# Reshaping a Minibinder Against a PadR Family Regulator

A tryptophan near the N-terminus is the most distinctive residue of this binding site, a largely helical surface that mixes aromatic, aliphatic and charged side chains. The target is a PadR family transcriptional regulator, or possibly one domain of it, from a Candidatus Bathyarchaeota archaeon. All structures and outcomes described here were computed by a model; none was measured in an experiment.

Target sequence: MGDAVWNSISQSFKDGLLELIILRLVNDGPSQTAKKSELTKQLAKKAGIWLSEFQVLVILKRLEKHGMLKRIPNSQIFGITAHGKEEIYDRVSQMERFIGYVKEGSP

Starting binder sequence: SREARSLLRKLQRIREFIRYNRAFSYDRPKVVRKLSKLIRAIENGQLSEEGIREVSRLYRQFARQPEESARILRRILRS

Predicted structure:
Amino acid sequence: MGDAVWNSISQSFKDGLLELIILRLVNDGPSQTAKKSELTKQLAKKAGIWLSEFQVLVILKRLEKHGMLKRIPNSQIFGITAHGKEEIYDRVSQMERFIGYVKEGSP
Amino acid sequence: SREARSLLRKLQRIREFIRYNRAFSYDRPKVVRKLSKLIRAIENGQLSEEGIREVSRLYRQFARQPEESARILRRILRS
Repeated sequence: MGDAVWNSISQSFKDGLLELIILRLVNDGPSQTAKKSELTKQLAKKAGIWLSEFQVLVILKRLEKHGMLKRIPNSQIFGITAHGKEEIYDRVSQMERFIGYVKEGSP
Repeated sequence: SREARSLLRKLQRIREFIRYNRAFSYDRPKVVRKLSKLIRAIENGQLSEEGIREVSRLYRQFARQPEESARILRRILRS
């Protein structure tokens, strides 16, 4: 029971961090866009996160489904939306607060 | 027990954070439900002392991960 809960929390947190990093990388790209293959390379170089291009695509499509990114038609290029930019600011603040809270509560 | 009360406070605060924090993934309701079930089990005395110690051990392992995440996040935000 307890290990399944902590695994779920840990996975949810890691997934959220990964989403935030991808949003930031797209926002920092040319014309606030990024190509899937370039994001895969940047995750490895800048964050030490090794994912396949397929795994990156799954995340990009989820962010698009939720209105934070938009795929350029007939391409593997994704642009950030106004909602996506707002989410970067909100999520950075929220994640920093959570990290501080968890560290304060550690034995 | 003292360990059970300490663990319960931590879990309750974490649940509140996850409930209202969009930085977690879109499966938040599932995580909140699992966490609530664990909290109720502890509140009702349904975990052994060994069970409490194991959950506490897993929490401590979890708590080490945010430091690595903070380092990664700050590196990305500064680039």

The 79-residue binder had three helices, with a loop between the first two. In the starting model, helix 1 lay against target W6, F98 and Y101, the loop met S12 and Q94, and helix 3 ran from W6 to R24. Each step altered the working design, meaning the best design up to that point, and was compared with it.

## Step 1: R22Y, L58I, F62Y and A63H

With R22Y, L58I, F62Y and A63H, predicted engagement of the target was severely impaired. No reliable complex emerged, and the starting design was kept. Binder R22 had formed salt bridges with target E87 and D90, L58 had touched D3 and W6, and F62 had nestled among W6, I9, S10, F98 and V102. Lost charge pairing, a buried hydroxyl or crowding by histidine could each have contributed.

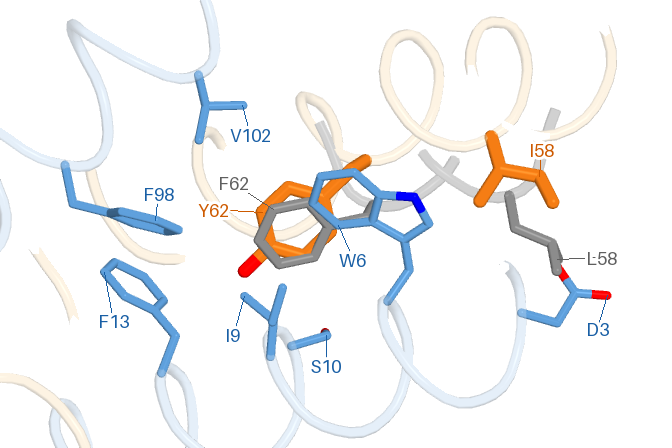
Binder F62Y and L58I near target W6, I9, F98 and V102, with old side chains gray, new ones orange and target residues blue. Dashes in these pictures mark polar contacts in a single prediction; a bond that most other predictions lack is treated as absent in the text.

## Step 2: A23G, F24L, S25F and Y59A

The variant with A23G, F24L, S25F and Y59A was predicted to bind better, and it became the working design. The loop shifted by one residue. Binder F25 took the place of F24 against target S12, F13 and F98, L24 moved onto Q94 and M95, and Y26 inherited the backbone hydrogen bonds to S12. Binder A59 still reached target W6. Glycine's flexibility may have eased the shift, though no substitution was tested alone.

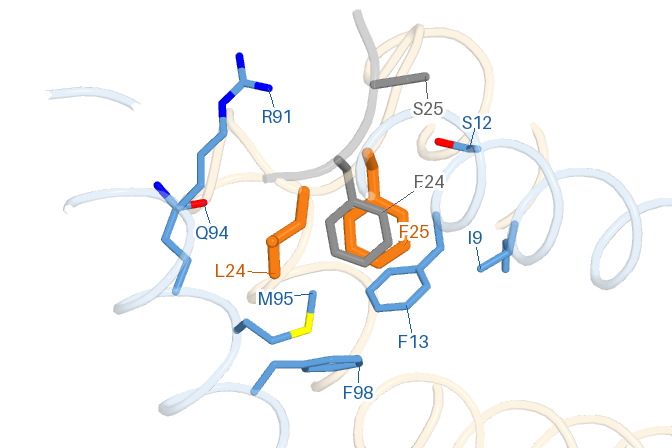
Binder F24L and S25F near target S12, F13, Q94, M95 and F98.

## Step 3: V31T and L38M

The computed outcome of V31T and L38M was weaker binding, so neither was retained. Binder T31 still met target I9 and added a hydrogen bond to S8, but binder K34 lost its own bond to that serine. Methionine covered target M1 and V5 as leucine had. A polar group beside I9 may have been unfavorable, although the pair could not be separated.

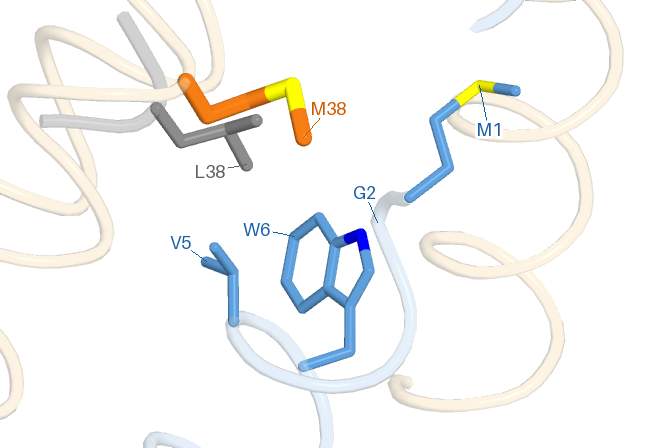
Binder L38M near target M1, G2, V5 and W6.

## Step 4: K10Y, R22Q, L73Q and L77Q

Compared with the working design, the binder carrying K10Y, R22Q, L73Q and L77Q lost predicted affinity and was set aside. It docked differently, with binder Y10 on target F13 and none of the new glutamines in lasting contact. Binder L73 had rested on target L17 and L20, and L77 on R24. Polar amides plausibly suited this largely hydrophobic patch poorly.

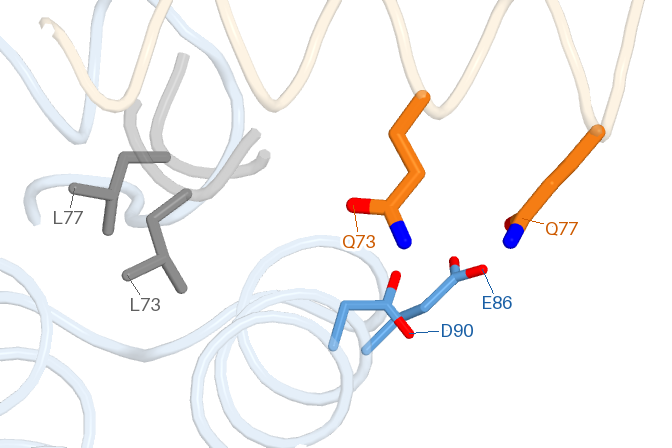
Binder L73Q and L77Q with target E86 and D90, the earlier binder superimposed on the variant's pose.

## Step 5: L73A and L77V

Together, L73A and L77V improved modelled binding and were carried forward. Binder A73 kept target L17 and exchanged L20 for I21. Binder V77 still lay against target R24, now also bonding to it through the backbone, and reached L20 and V92. Smaller nonpolar side chains may have let helix 3 settle more snugly.

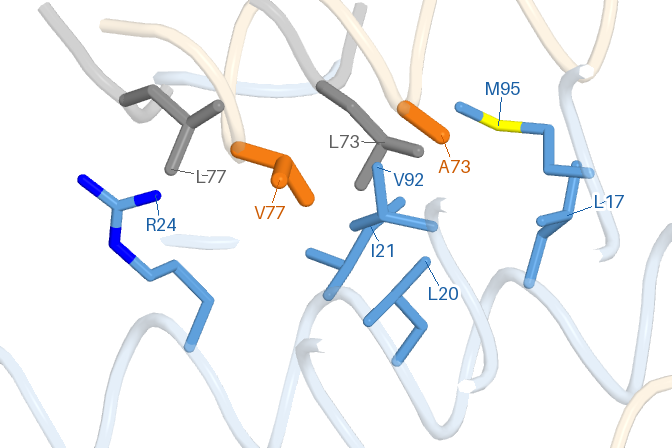
Binder L73A and L77V near target L17, L20, I21, R24 and V92.

## Step 6: K10S, F25M and R78N

K10S, F25M and R78N made the binder bind far worse in the prediction. The model found no dependable pose, and the set was discarded. It removed the ring of binder F25 from target S12, F13 and F98, the charge of R78 from target E96, and the long side chain of K10 from target G105. Flexible methionine may have been a poor replacement for a flat ring, but the blame could not be apportioned.

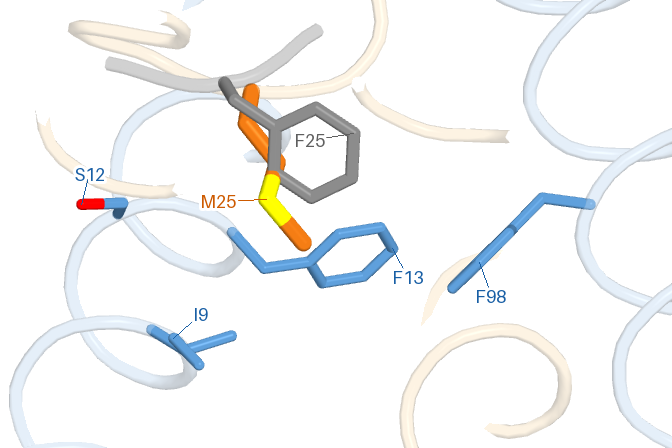
Binder F25M near target I9, S12, F13 and F98.

## Step 7: P66A

With P66A alone, predicted engagement was enhanced, and the substitution joined the working design. Proline had touched target F13 and F98, whereas alanine touched only F13. Elsewhere, binder F17 gained target Q94 and L35 regained I9, while R13 left Y101. Position 66 lies within helix 3, so restoring a backbone NH probably favored a more regular helix.

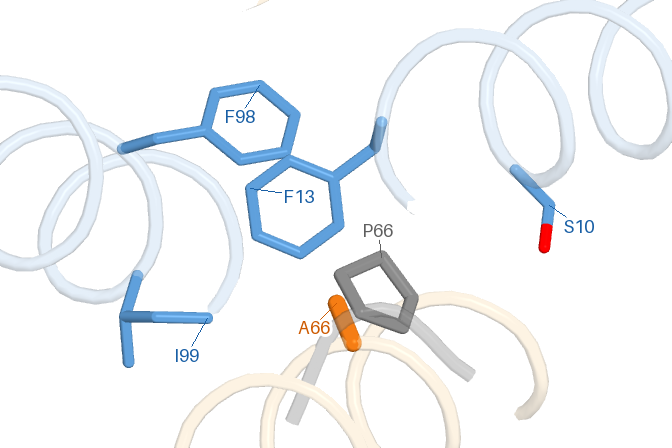
Binder P66A near target S10, F13, F98 and I99.

## Step 8: S69E

The S69E variant was predicted to bind about as well as the working design, which stayed unchanged. Serine had only grazed target F13, K14 and L17. Glutamate lay against K14, but no salt bridge appeared. Bringing opposite charges close together evidently offered little here.

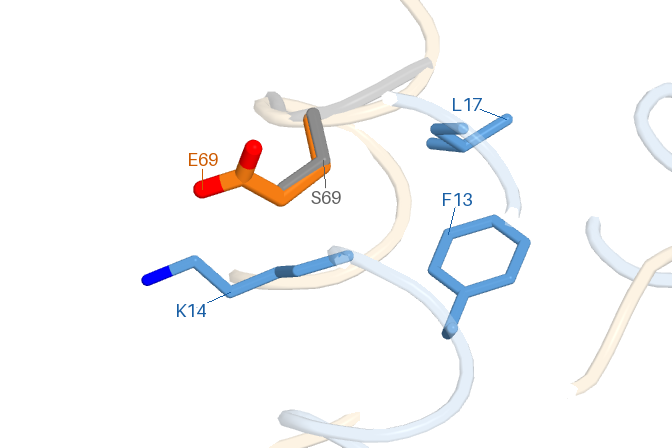
Binder S69E near target F13, K14 and L17.

## Step 9: I14V, F17W and F62L

The computed result of I14V, F17W and F62L was a large loss of binding, and all were dropped. Binder I14 had leaned on target W6 and V102, but valine only brushed F98 and V102. Binder W17 kept the partners of phenylalanine, while L62 lost target S10 and F98. The two smaller side chains may have left the hydrophobic core of the interface underfilled.

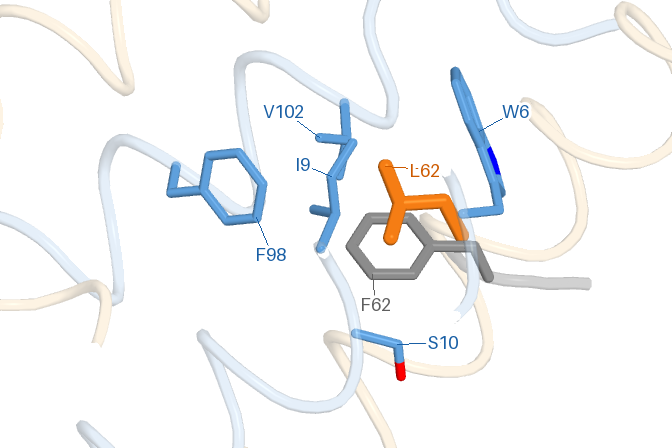
Binder F62L near target W6, I9, S10, F98 and V102.

## Step 10: Y26N, L38M and R71E

The binder carrying Y26N, L38M and R71E gained predicted affinity and became the working design. Binder N26 preserved the backbone bonds to target S12, gave up R62 and added a hydrogen bond to D15, whose carboxylate suits an amide donor. Binder M38 touched target M1 but lost V5, and position 71 made no lasting contact before or after. The new bond was a plausible but unproven cause. The return of L38M showed that a substitution from a rejected set could still be tolerated.

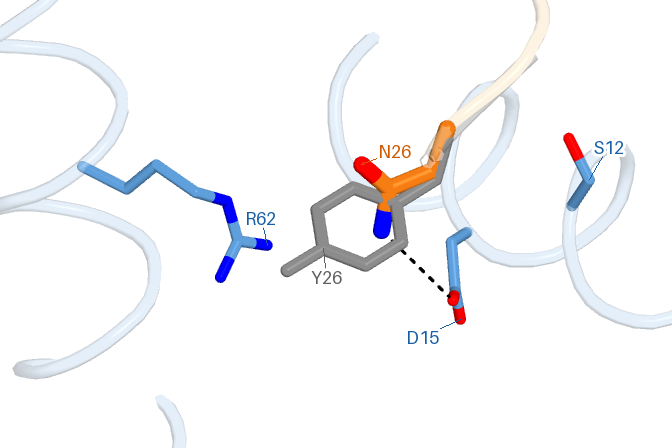
Binder Y26N near target S12, D15 and R62.

## Step 11: L58F

L58F made little difference to modelled binding and was not adopted. Phenylalanine met target G2, D3 and W6, just as leucine had, while binder K10, I14 and A63 lost touch with target V102. The ring was accommodated but found no additional partner.

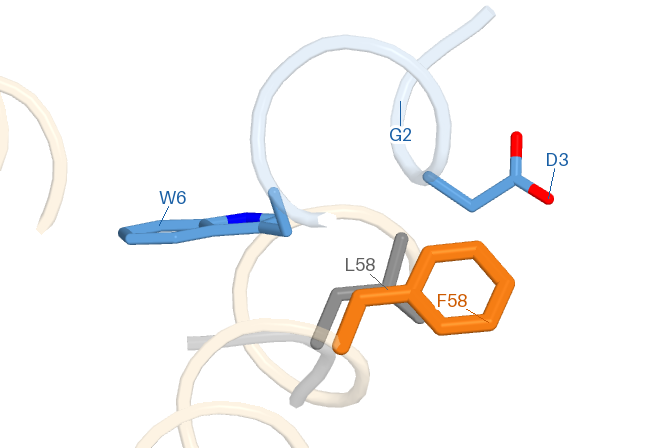
Binder L58F near target G2, D3 and W6.

## Step 12: E67Q and I72V

E67Q and I72V left the binder binding much as before in the prediction, so the working design stood. Binder Q67 settled against target I99 and K103, which glutamate had scarcely reached, and V72 kept the contact with target A47. Both conservative changes seemed tolerated, and the added packing brought no clear benefit.

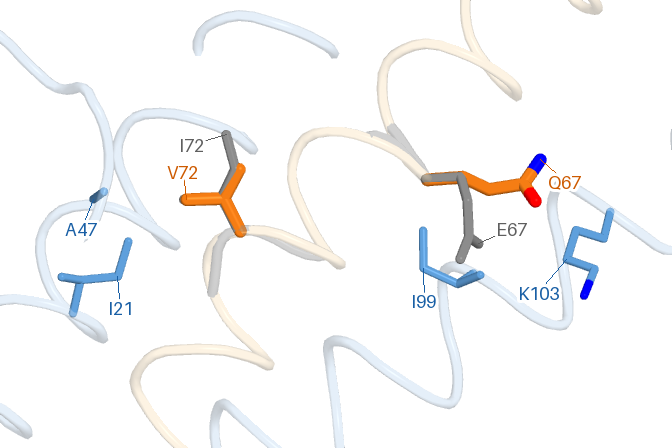
Binder E67Q and I72V near target A47, I99 and K103.

## Step 13: A70M

With A70M, predicted engagement was sharply impaired, and alanine was retained. Binder A70 had fitted against target M95 and I99. Methionine kept M95, left I99 and extended toward F13 and V92, while binder L24 lost target F13 and L17. The longer side chain probably intruded on space used by the loop. Because it was the only substitution, the loss belonged to this position.

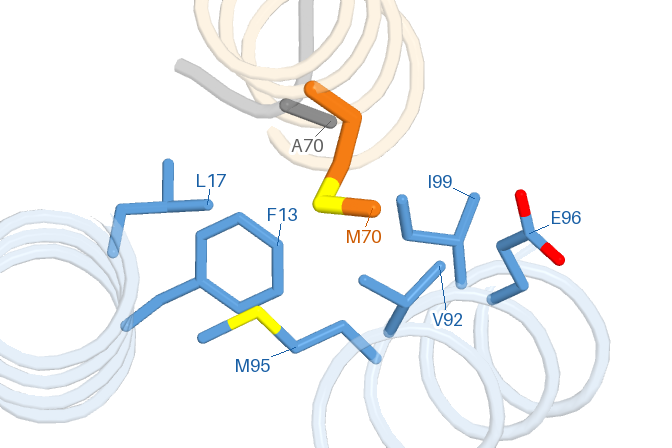
Binder A70M near target F13, V92, M95 and I99.

## Step 14: F17L and N26K

The variant with F17L and N26K was predicted to bind about equally well and was not kept. Binder L17 still covered target R97, F98 and Y101, losing only Q94. Binder K26 held the backbone bonds to target S12 but lost the hydrogen bond to D15. This suggested that the D15 bond was dispensable and that position 26 worked mainly through its backbone.

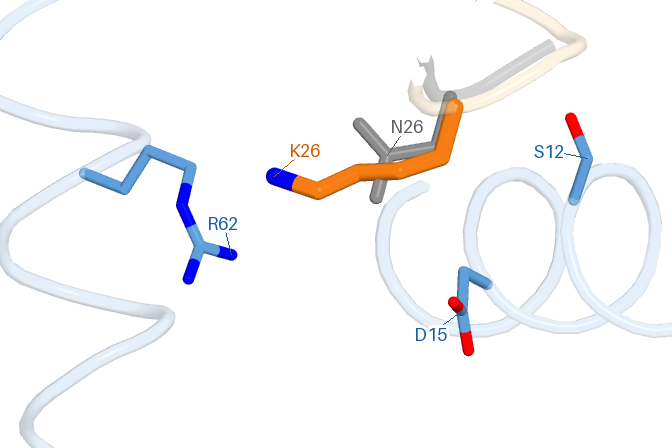
Binder N26K near target S12, D15 and R62.

## Step 15: S69Q

The computed outcome of S69Q was no real change in binding, and serine stayed. Glutamine rested against target F13 and K14, which serine had hardly touched. As with glutamate, a longer polar side chain added contact without clear gain, suggesting a permissive position.

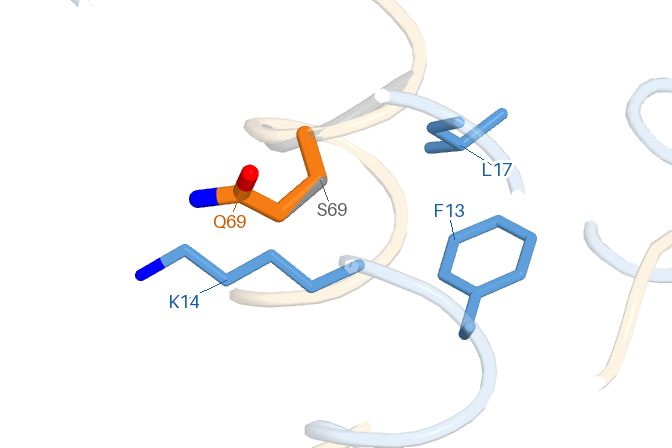
Binder S69Q near target F13, K14 and L17.

## Step 16: F25L, A66P and A70P

The binder carrying F25L, A66P and A70P lost much of its predicted affinity and was rejected. No trustworthy complex was obtained. Leucine replaced the ring that had met target S12, F13 and F98, and two prolines entered helix 3 where alanines had faced target F13, M95 and I99. Earlier designs had docked with P66, so the lost ring, the second proline or the combination was the likelier cause.

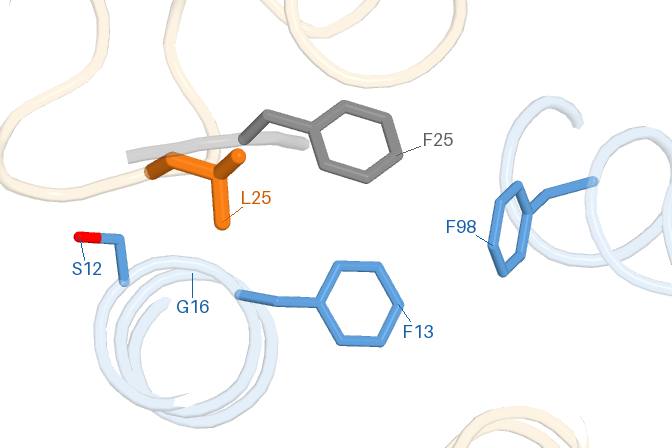
Binder F25L near target S12, F13, G16 and F98.

## The resulting design

The best design overall came from step 10 and carried A23G, F24L, S25F, Y26N, L38M, Y59A, P66A, R71E, L73A and L77V. It was predicted to bind far better than the starting design, with a confidently modelled interface.

Final binder sequence: SREARSLLRKLQRIREFIRYNRGLFNDRPKVVRKLSKMIRAIENGQLSEEGIREVSRLARQFARQAEESAEIARRIVRS

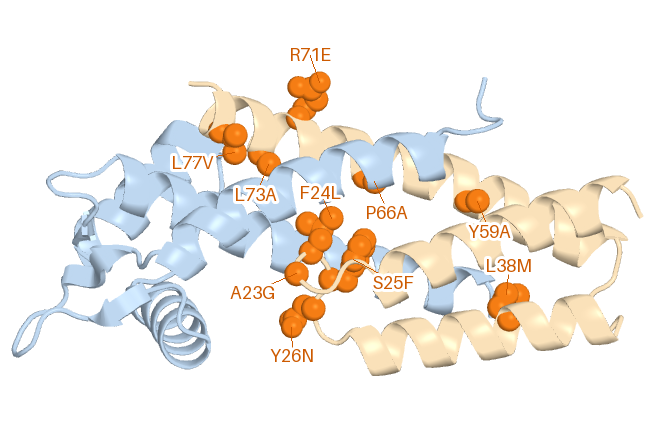
The final complex, with the target pale blue, the binder pale orange and side chains that differ from the start as orange spheres.

## What this target wants from a binder

The predictions favor large hydrophobic side chains against target W6, I9, F13, F98 and V102, supplied by binder I14, F25 and F62. Every variant that replaced either phenylalanine was predicted to bind far worse, although each carried other substitutions. Binder position 17, facing target F98 and Y101, appeared to accept leucine as well as phenylalanine.

Along helix 3, they favor small nonpolar residues: alanine at binder positions 66, 70 and 73, and valine at 77. The evidence was clearest at 66 and 70, where single substitutions were tested.

The modelled polar anchors were the backbone of binder residues 23, 24 and 26, bonded to target R91, Q94 and S12 respectively, and the salt bridges from binder R74 and R78 to target E96. Extra bulk at binder position 58 or 69 offered no computed advantage.

The predictions argue against proline within helix 3 and a long side chain at 70. More tentatively, they disfavor polar residues at binder positions 31, 73 and 77, and smaller side chains in the hydrophobic core.